# Mutating a minibinder against the type IV secretion protein Rhs

The target is the type IV secretion protein Rhs from Enterobacterales.

Target sequence: MEQTTEIQEGITRPLTLGEVILARSIFGNSIIYNTVRVHCDSYLPFGLQASHTAMAPNGELWFRRALYRPDFSTTSINRQHIFIHELAHVWQYQHGMWVRSRGLFSWIADYTYRLDGKKRLKDYPMEQQASIIADYFYLKKRGYNEWLTKVGNIINFRGVTDKYITHKYEYTLSNFFKQR

Starting binder: MSSEEYREEIRELLEKFREIIEKLKKSGSESADEEIKDLIGAFAYQLIKSFRYLDPDDAKEVKDEFLKIVQ

Computed backbone of the complex, before any changes:
């Protein structure tokens, strides 16, 4: 039986060992993990963060109690996908790519993307970068067939799906992998 | 949460956001302009992420209402 005790908001904690291991599988050493905090709380004042919207605007992870778990490494792949997506924003923050809130005025933060075999990760908009990383994490963890069933749902890829998709991701992420 | 429940939550949050922005504008505080800008940015970030769970017509309505609030 899943939990019956209501989690109280106001929690701030470091990443768990399991969460660090999970994150290292895709980010390697490119994140300074010991500075990352996970919150069960609203980042926005007055509780304005929606119950199912995760945020990472300041290099830390913010989940409302509906999404928050004490250890994301023991959760479903869907929740791990959300966790990795938000960690991609932590990675962006730590690498100076997230410069204040000014980038938030770009209303063309399309989270869906295609892979053309030519662009590298840095050539994509910031939200698409996080989608690419999280979708590749899913693909590696669950394989092509399961990944394919989730395109249009939690997987944000919108290009041609075929057995060579792993090669396209790895080309796109090649510089990201070299720098981790 | 159902798609309908999520849409209702987003609309409720948007209304609450509008009320808070109005209060900050009326406060006359010297720091209110920066608080308003920070809140607008963070709330917009949330709305962009929410559009993946809204059909296009709902997303457009939410976007248009947000823009009216922040004009």
């Amino acid at each position: 039986m899943e939990q019956t005790t209501e989690i109280q908001e106001g929690i701030t904690r470091p990443l768990t060992l399991g969460e660090v291991i999970l994150a290292r599988s895709i980010f390697g050493n490119s994140i300074i993990y010991n500075t990352v905090r996970v919150h069960c709380d609203s980042y926005l004042p007055f509780g304005l963060q929606a119950s199912h919207t995760a945020m990472a605007p300041n290099g830390e992870l913010w989940f409302r109690r509906a999404l928050y778990r004490p250890d994301f490494s023991t959760t479903s792949i869907n929740r791990q996908h959300i966790f990795i997506h938000e960690l991609a924003h932590v990675w962006q923050y730590q690498h100076g790519m997230w410069v204040r809130s000014r980038g938030l005025f770009s209303w063309i933060a399309d989270y869906t993307y295609r892979l053309d075999g030519k662009k590298r990760l840095k050539d994509y908009p910031m939200e698409q970068q996080a989608s690419i990383i999280a979708d590749y994490f899913y693909l590696k963890k669950r394989g092509y067939n399961e990944w394919l069933t989730k395109v249009g749902n939690i997987i944000n890829f919108r290009g041609v799906t075929d057995k060579y998709i792993t090669h396209k991701y790895e080309y796109t992420l090649s510089n990201f992998f070299k720098q981790r | 949460m159902s798609s309908e429940e999520y849409r209702e939550e987003i609309r409720e949050l948007l209304e609450k956001f509008r009320e808070i922005i109005e209060k900050l504008k009326k406060s006359g505080s010297e720091s209110a302009d920066e608080e308003i800008k920070d809140l607008i940015g963070a709330f917009a970030y949330q709305l962009i992420k929410s559009f993946r769970y809204l059909d296009p017509d709902d997303a457009k309505e939410v976007k248009d209402e947000f823009l009216k609030i922040v004009q």

Every structure and effect described here was predicted by computation, not measured.

## Ala42Gly

With Ala42Gly, the binder's predicted affinity rose. The alanine, in the second helix, had rested against the target's Tyr43 and Leu44, whereas glycine only grazed Leu44 and Met55. Elsewhere, the binder's Arg52 gained a hydrogen bond to the target's Asn156. Losing the methyl group may have let the helix settle more comfortably. This design became the parent.

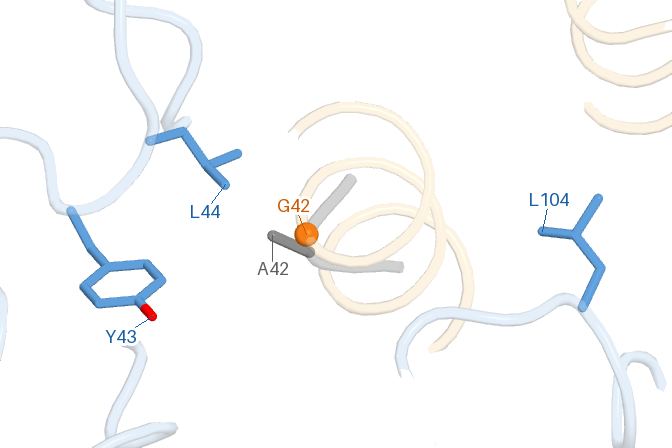
Ala42Gly near Tyr43, Leu44 and Leu104, with the old side chain gray, the new one orange and target residues blue. Here and below, any dashes link polar atoms that lie close in one sampled model; the text goes by what most predictions agree on, which may be fewer bonds.

## Gly41Glu and Phe66Tyr

The model's call on Gly41Glu with Phe66Tyr was stronger binding. Glu41 formed a salt bridge with the target's Arg100, where glycine had made no lasting contact. In the third helix, Tyr66 lost the phenylalanine's contact with the target's Trp107. The new charge pair is the likelier benefit, though neither mutation was tested alone. Both were kept.

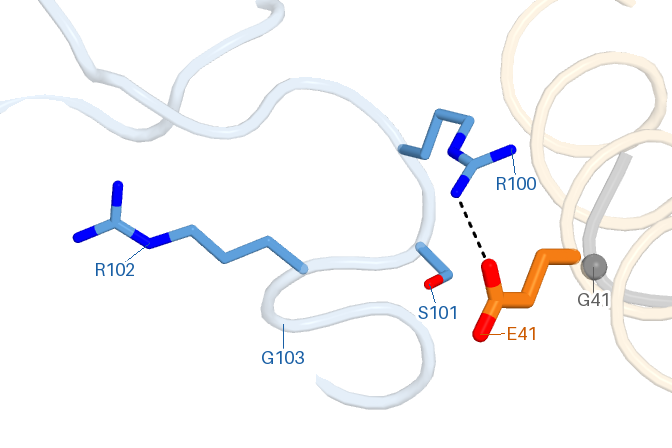
Gly41Glu beside the target's Arg100, Ser101, Arg102 and Gly103.

## Tyr6Asn and Glu9Arg

Versus the parent, Tyr6Asn with Glu9Arg was predicted to bind far worse, and the model could not place the binder reliably. In the parent's first helix, Tyr6 had hydrogen-bonded to the target's Thr53, and Glu9 to the side chain and backbone of Ser51. A shorter residue at 6 and a reversed charge at 9 could each have disrupted those bonds. The parent stayed.

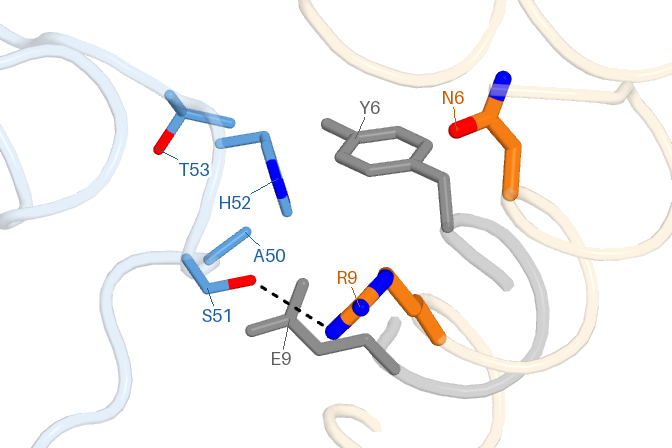
Glu9Arg and Tyr6Asn with the target's Ala50, Ser51, His52 and Thr53.

## Glu35Phe and Lys49Glu

Taking on Glu35Phe and Lys49Glu improved predicted binding. Phe35 lay against the target's Pro45 and Phe46, a nonpolar patch the glutamate had left unused. Position 49 traded salt bridges with the target's Glu86 and Glu127 for one with Arg102 and a hydrogen bond to His89. The new partners and packing apparently outweighed having Glu49 so near those acids. This became the parent.

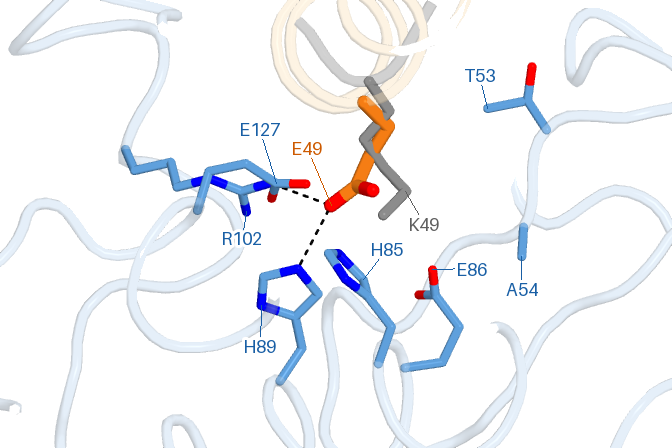
Lys49Glu among the target's His85, Glu86, His89, Arg102 and Glu127.

## Phe35Leu and Gln46Arg

With Phe35Leu and Gln46Arg, expected affinity fell sharply, and no trustworthy complex emerged. Leucine kept position 35 nonpolar. Gln46, however, had nestled against the target's Leu44, Gln49 and Met55 while hydrogen-bonding to the backbone of Leu48 and Ala50, a fit that a longer, charged arginine would probably struggle to copy. Neither was kept.

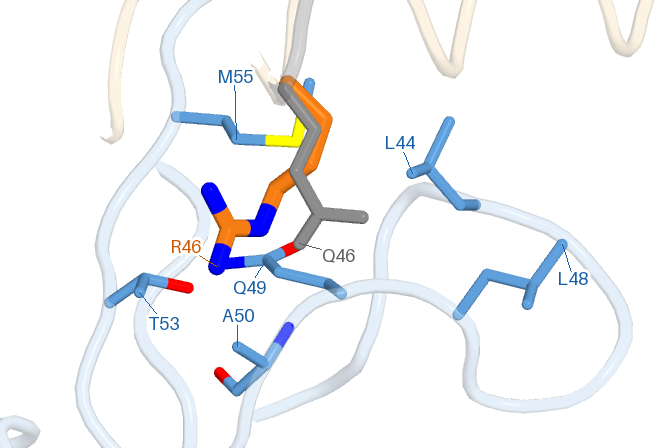
Gln46Arg with the target's Leu44, Leu48, Gln49, Ala50 and Met55.

## Glu9Arg and Ala44Leu

For Glu9Arg with Ala44Leu, the prediction was much weaker binding. Arg9 merely brushed the target's Ser51 and His52, losing the glutamate's hydrogen bonds. Leu44 met the target's Leu104 and Trp107 where alanine had met Gly103 and Trp107, and the binder's Glu41 lost its salt bridge to Arg100. Glu9Arg had now featured in two large losses, which cast suspicion on it without clearing its partners. The parent stood.

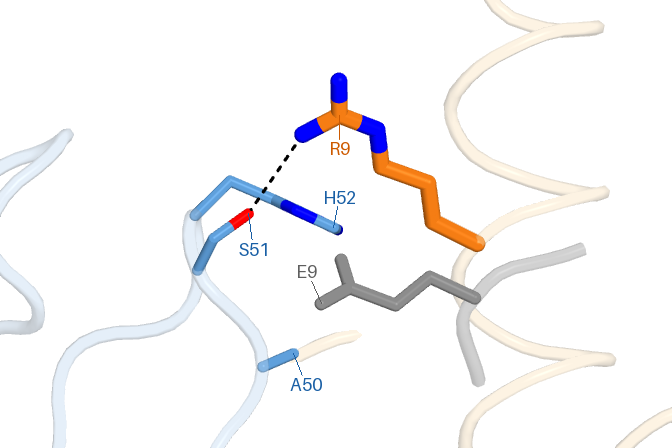
Glu9Arg near the target's Ala50, Ser51 and His52.

## Ile48Pro and Lys63Leu

Against the parent, Ile48Pro with Lys63Leu bound worse in the model. Leu63 touched the target's Trp107 as lysine had. Pro48 gave up isoleucine's contacts with the target's Arg102 and Trp107 for one with Glu127, and neighboring Glu49 on the binder lost its salt bridge. Proline lacks a backbone amide hydrogen and may have distorted the helix. Both were dropped.

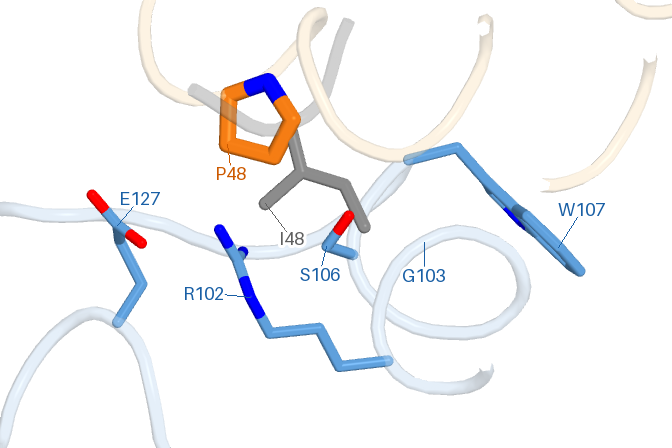
Ile48Pro with the target's Arg102, Trp107 and Glu127.

## Phe17Tyr and Leu39Glu

Adding Phe17Tyr and Leu39Glu brought a large predicted loss of binding, leaving the binder's placement uncertain. Phe17 had only skimmed the target's Leu48, while Leu39 had sat against Pro45. Both mutations put polar groups beside a greasy loop, where shedding their water would probably be costly. The parent was unchanged.

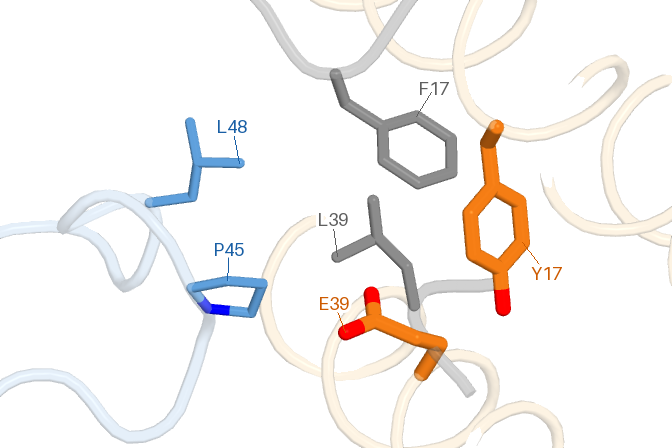
Leu39Glu and Phe17Tyr near the target's Pro45 and Leu48.

## Tyr6Arg and Ile48Val

With Tyr6Arg and Ile48Val, computed affinity went up. Arg6 hydrogen-bonded to the backbone of the target's His52, and the binder's Ser50 took up a bond to Thr53, the tyrosine's former partner. Val48 kept isoleucine's contact with the target's Trp107 and met Gly103 and Glu127 in place of Arg102. The smaller side chain may fit more neatly, but the gain belongs to the pair, which became the parent.

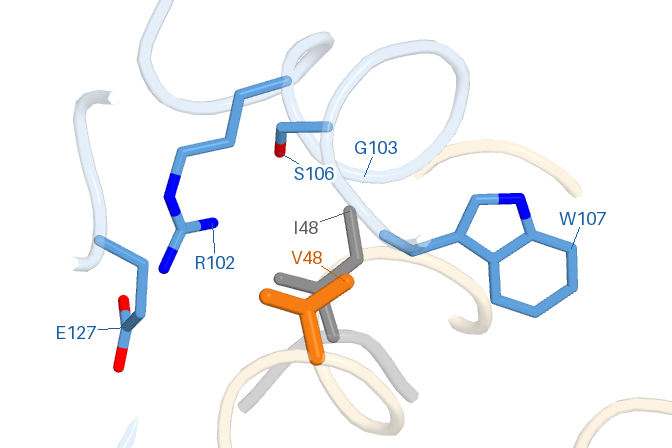
Ile48Val among the target's Arg102, Gly103, Trp107 and Glu127.

## Leu13Glu and Val48Leu

The forecast for Leu13Glu with Val48Leu was a steep drop in binding, with no dependable arrangement of the two proteins. Leu13 had covered the target's Leu48 and Ala50, an unwelcoming place for a charge. Leucine at binder position 48, branching farther from the backbone than valine or isoleucine, might also have crowded the target's Trp107. Neither went forward.

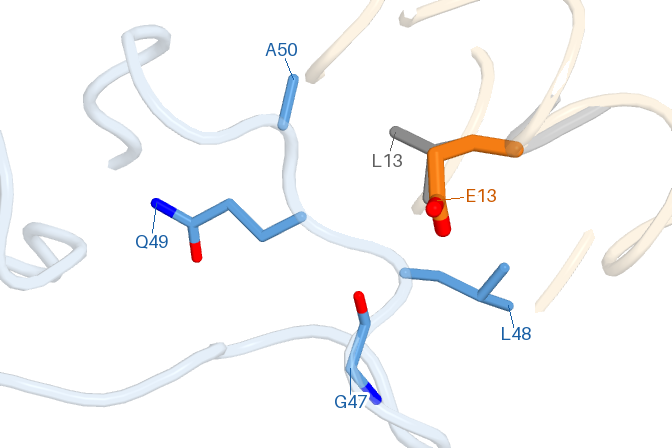
Leu13Glu laid onto the parent's pose, beside the target's Gly47, Leu48, Gln49 and Ala50.

## Phe35Trp and Tyr66Lys

Compared with the parent, Phe35Trp with Tyr66Lys was expected to bind worse. Trp35 failed to hold the target's Pro45 and Phe46, perhaps because it was too bulky. Tyr66, which by now lay against the target's Trp107, gave way to a lysine that hydrogen-bonded to the backbone of Gly103 and Ser106. Those bonds seemingly did not repay the lost aromatic packing, and the parent stayed.

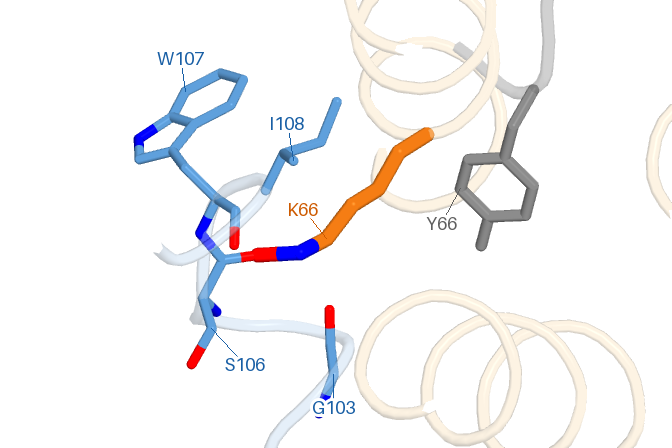
Tyr66Lys near the target's Gly103, Ser106 and Trp107, with the old binder laid onto the new pose.

## Gln46Trp and Lys63Ala

Introducing Gln46Trp and Lys63Ala cost a great deal of predicted binding, and the model found no convincing way to dock the binder. Tryptophan, like arginine before it, was probably too large to reproduce Gln46's bonds to the target backbone. Alanine also removed the long side chain that had reached the target's Trp107. Both were discarded.

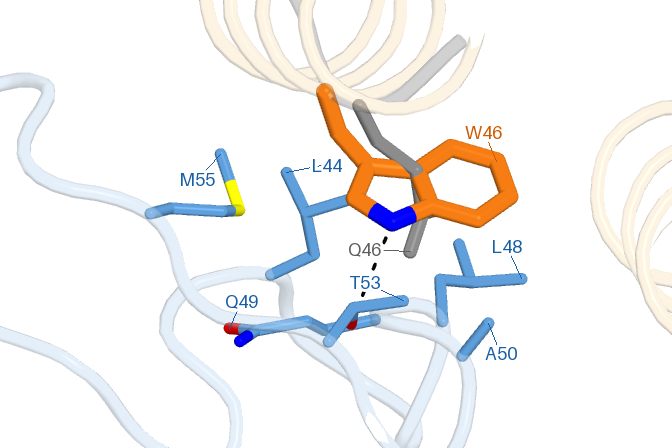
Gln46Trp with the target's Leu44, Leu48, Gln49, Ala50 and Met55.

## Glu41Val and Leu47Phe

With Glu41Val and Leu47Phe, modelled affinity fell. Valine lost the salt bridge to the target's Arg100 and the contacts with Ser101 and Leu104, consistent with an acid being useful here. Phe47, although larger than leucine, no longer stayed against the target's Trp107. The parent was retained.

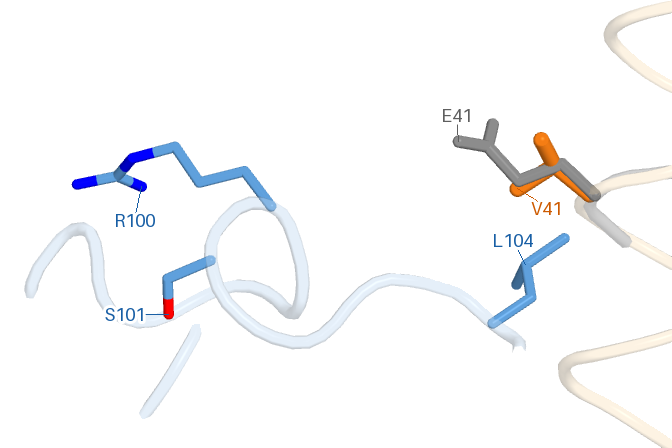
Glu41Val beside the target's Arg100, Ser101 and Leu104.

## Phe35Leu

Phe35Leu alone made essentially no difference to predicted binding. Leucine kept the contact with the target's Phe46 but let go of Pro45, while the binder's Leu39 also reached Phe46. This tolerance suggests that Gln46Arg drove the earlier loss when the two were paired, although the parent had changed since. Phe35 stayed.

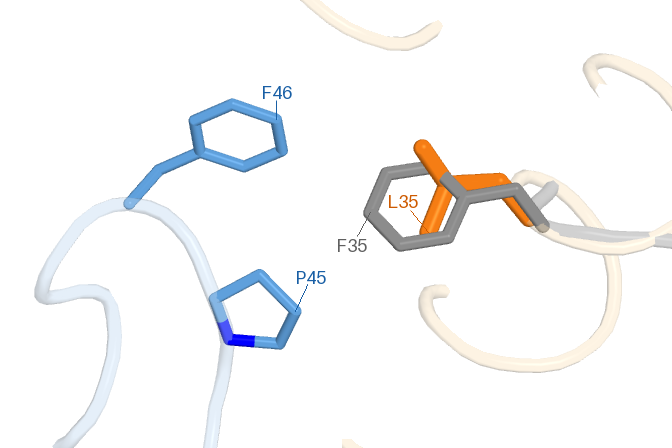
Phe35Leu next to the target's Pro45 and Phe46.

## Phe43Asn and Tyr45Glu

Versus the parent, Phe43Asn with Tyr45Glu was predicted to bind far worse, with no reliable binding position. Phe43 had made only glancing contact with the target, though it may have supported the binder's fold. Tyr45 had lain among the target's Met55, Ala56, Pro57, Val99, Arg100 and Arg102, hydrogen-bonding to the Ala56 backbone. Glutamate probably could not fill that pocket, despite the nearby arginines. Neither was adopted.

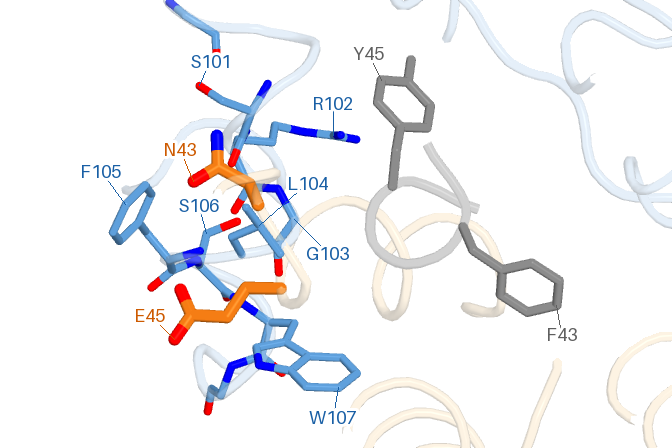
Tyr45Glu and Phe43Asn laid onto the parent's pose, with target residues including Trp98, Arg102, Leu104 and Trp107.

## Glu9Leu and Leu13His

Giving the binder Glu9Leu and Leu13His caused a large computed loss of binding and left the complex poorly defined. Leucine's side chain could not make Glu9's hydrogen bonds to the target's Ser51, and histidine brought polarity to the patch formed by Leu48 and Ala50. Either could explain the loss, and the parent stood.

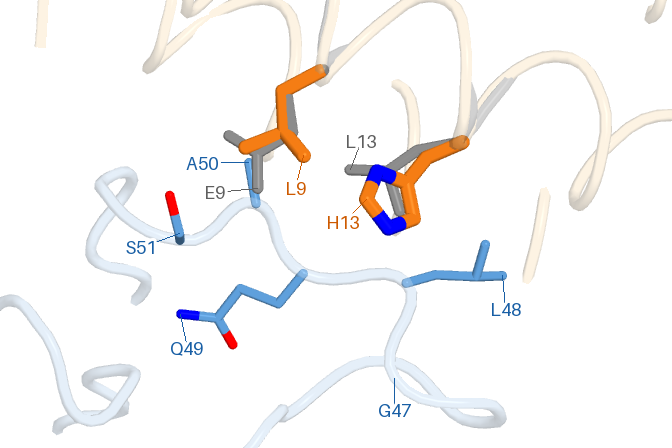
Leu13His and Glu9Leu laid onto the parent's pose, along the target's Gly47 to Ser51.

## What this target wants from a binder

The best design carried Tyr6Arg, Glu35Phe, Gly41Glu, Ala42Gly, Ile48Val, Lys49Glu and Phe66Tyr. It was predicted to bind far better than the start, with a confidently modelled interface.

Final binder: MSSEERREEIRELLEKFREIIEKLKKSGSESADEFIKDLIEGFAYQLVESFRYLDPDDAKEVKDEYLKIVQ

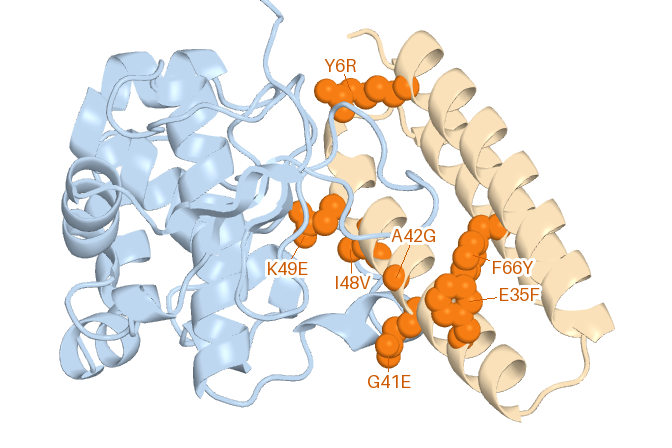
The final complex, with the target pale blue, the binder pale orange and side chains that differ from the start as orange spheres.

The predictions favor an interface built around the binder's second helix, with Tyr45 filling a pocket and Gln46 bonding to the target's loop backbone. That loop suits nonpolar binder residues at 13, 35 and 39, with phenylalanine or leucine serving at 35. Farther along it, the binder's Glu9 and Arg6 supply hydrogen bonds to Ser51 and His52.

The favored design is small at 42 and 44, and surrounds the target's Trp107 with Leu47, Val48, Phe51, Lys63 and Tyr66. Its acids at 41 and 49 meet the target's Arg100 and Arg102, while its Arg52 pairs with the target's Glu86 and Glu127.

The predictions argue against replacing the binder's Glu9 or Tyr45, larger residues at 46, polar ones at 13 or 39, tryptophan at 35 and proline within the second helix. Most of these were tested in pairs, so the blame on any single mutation remains an inference.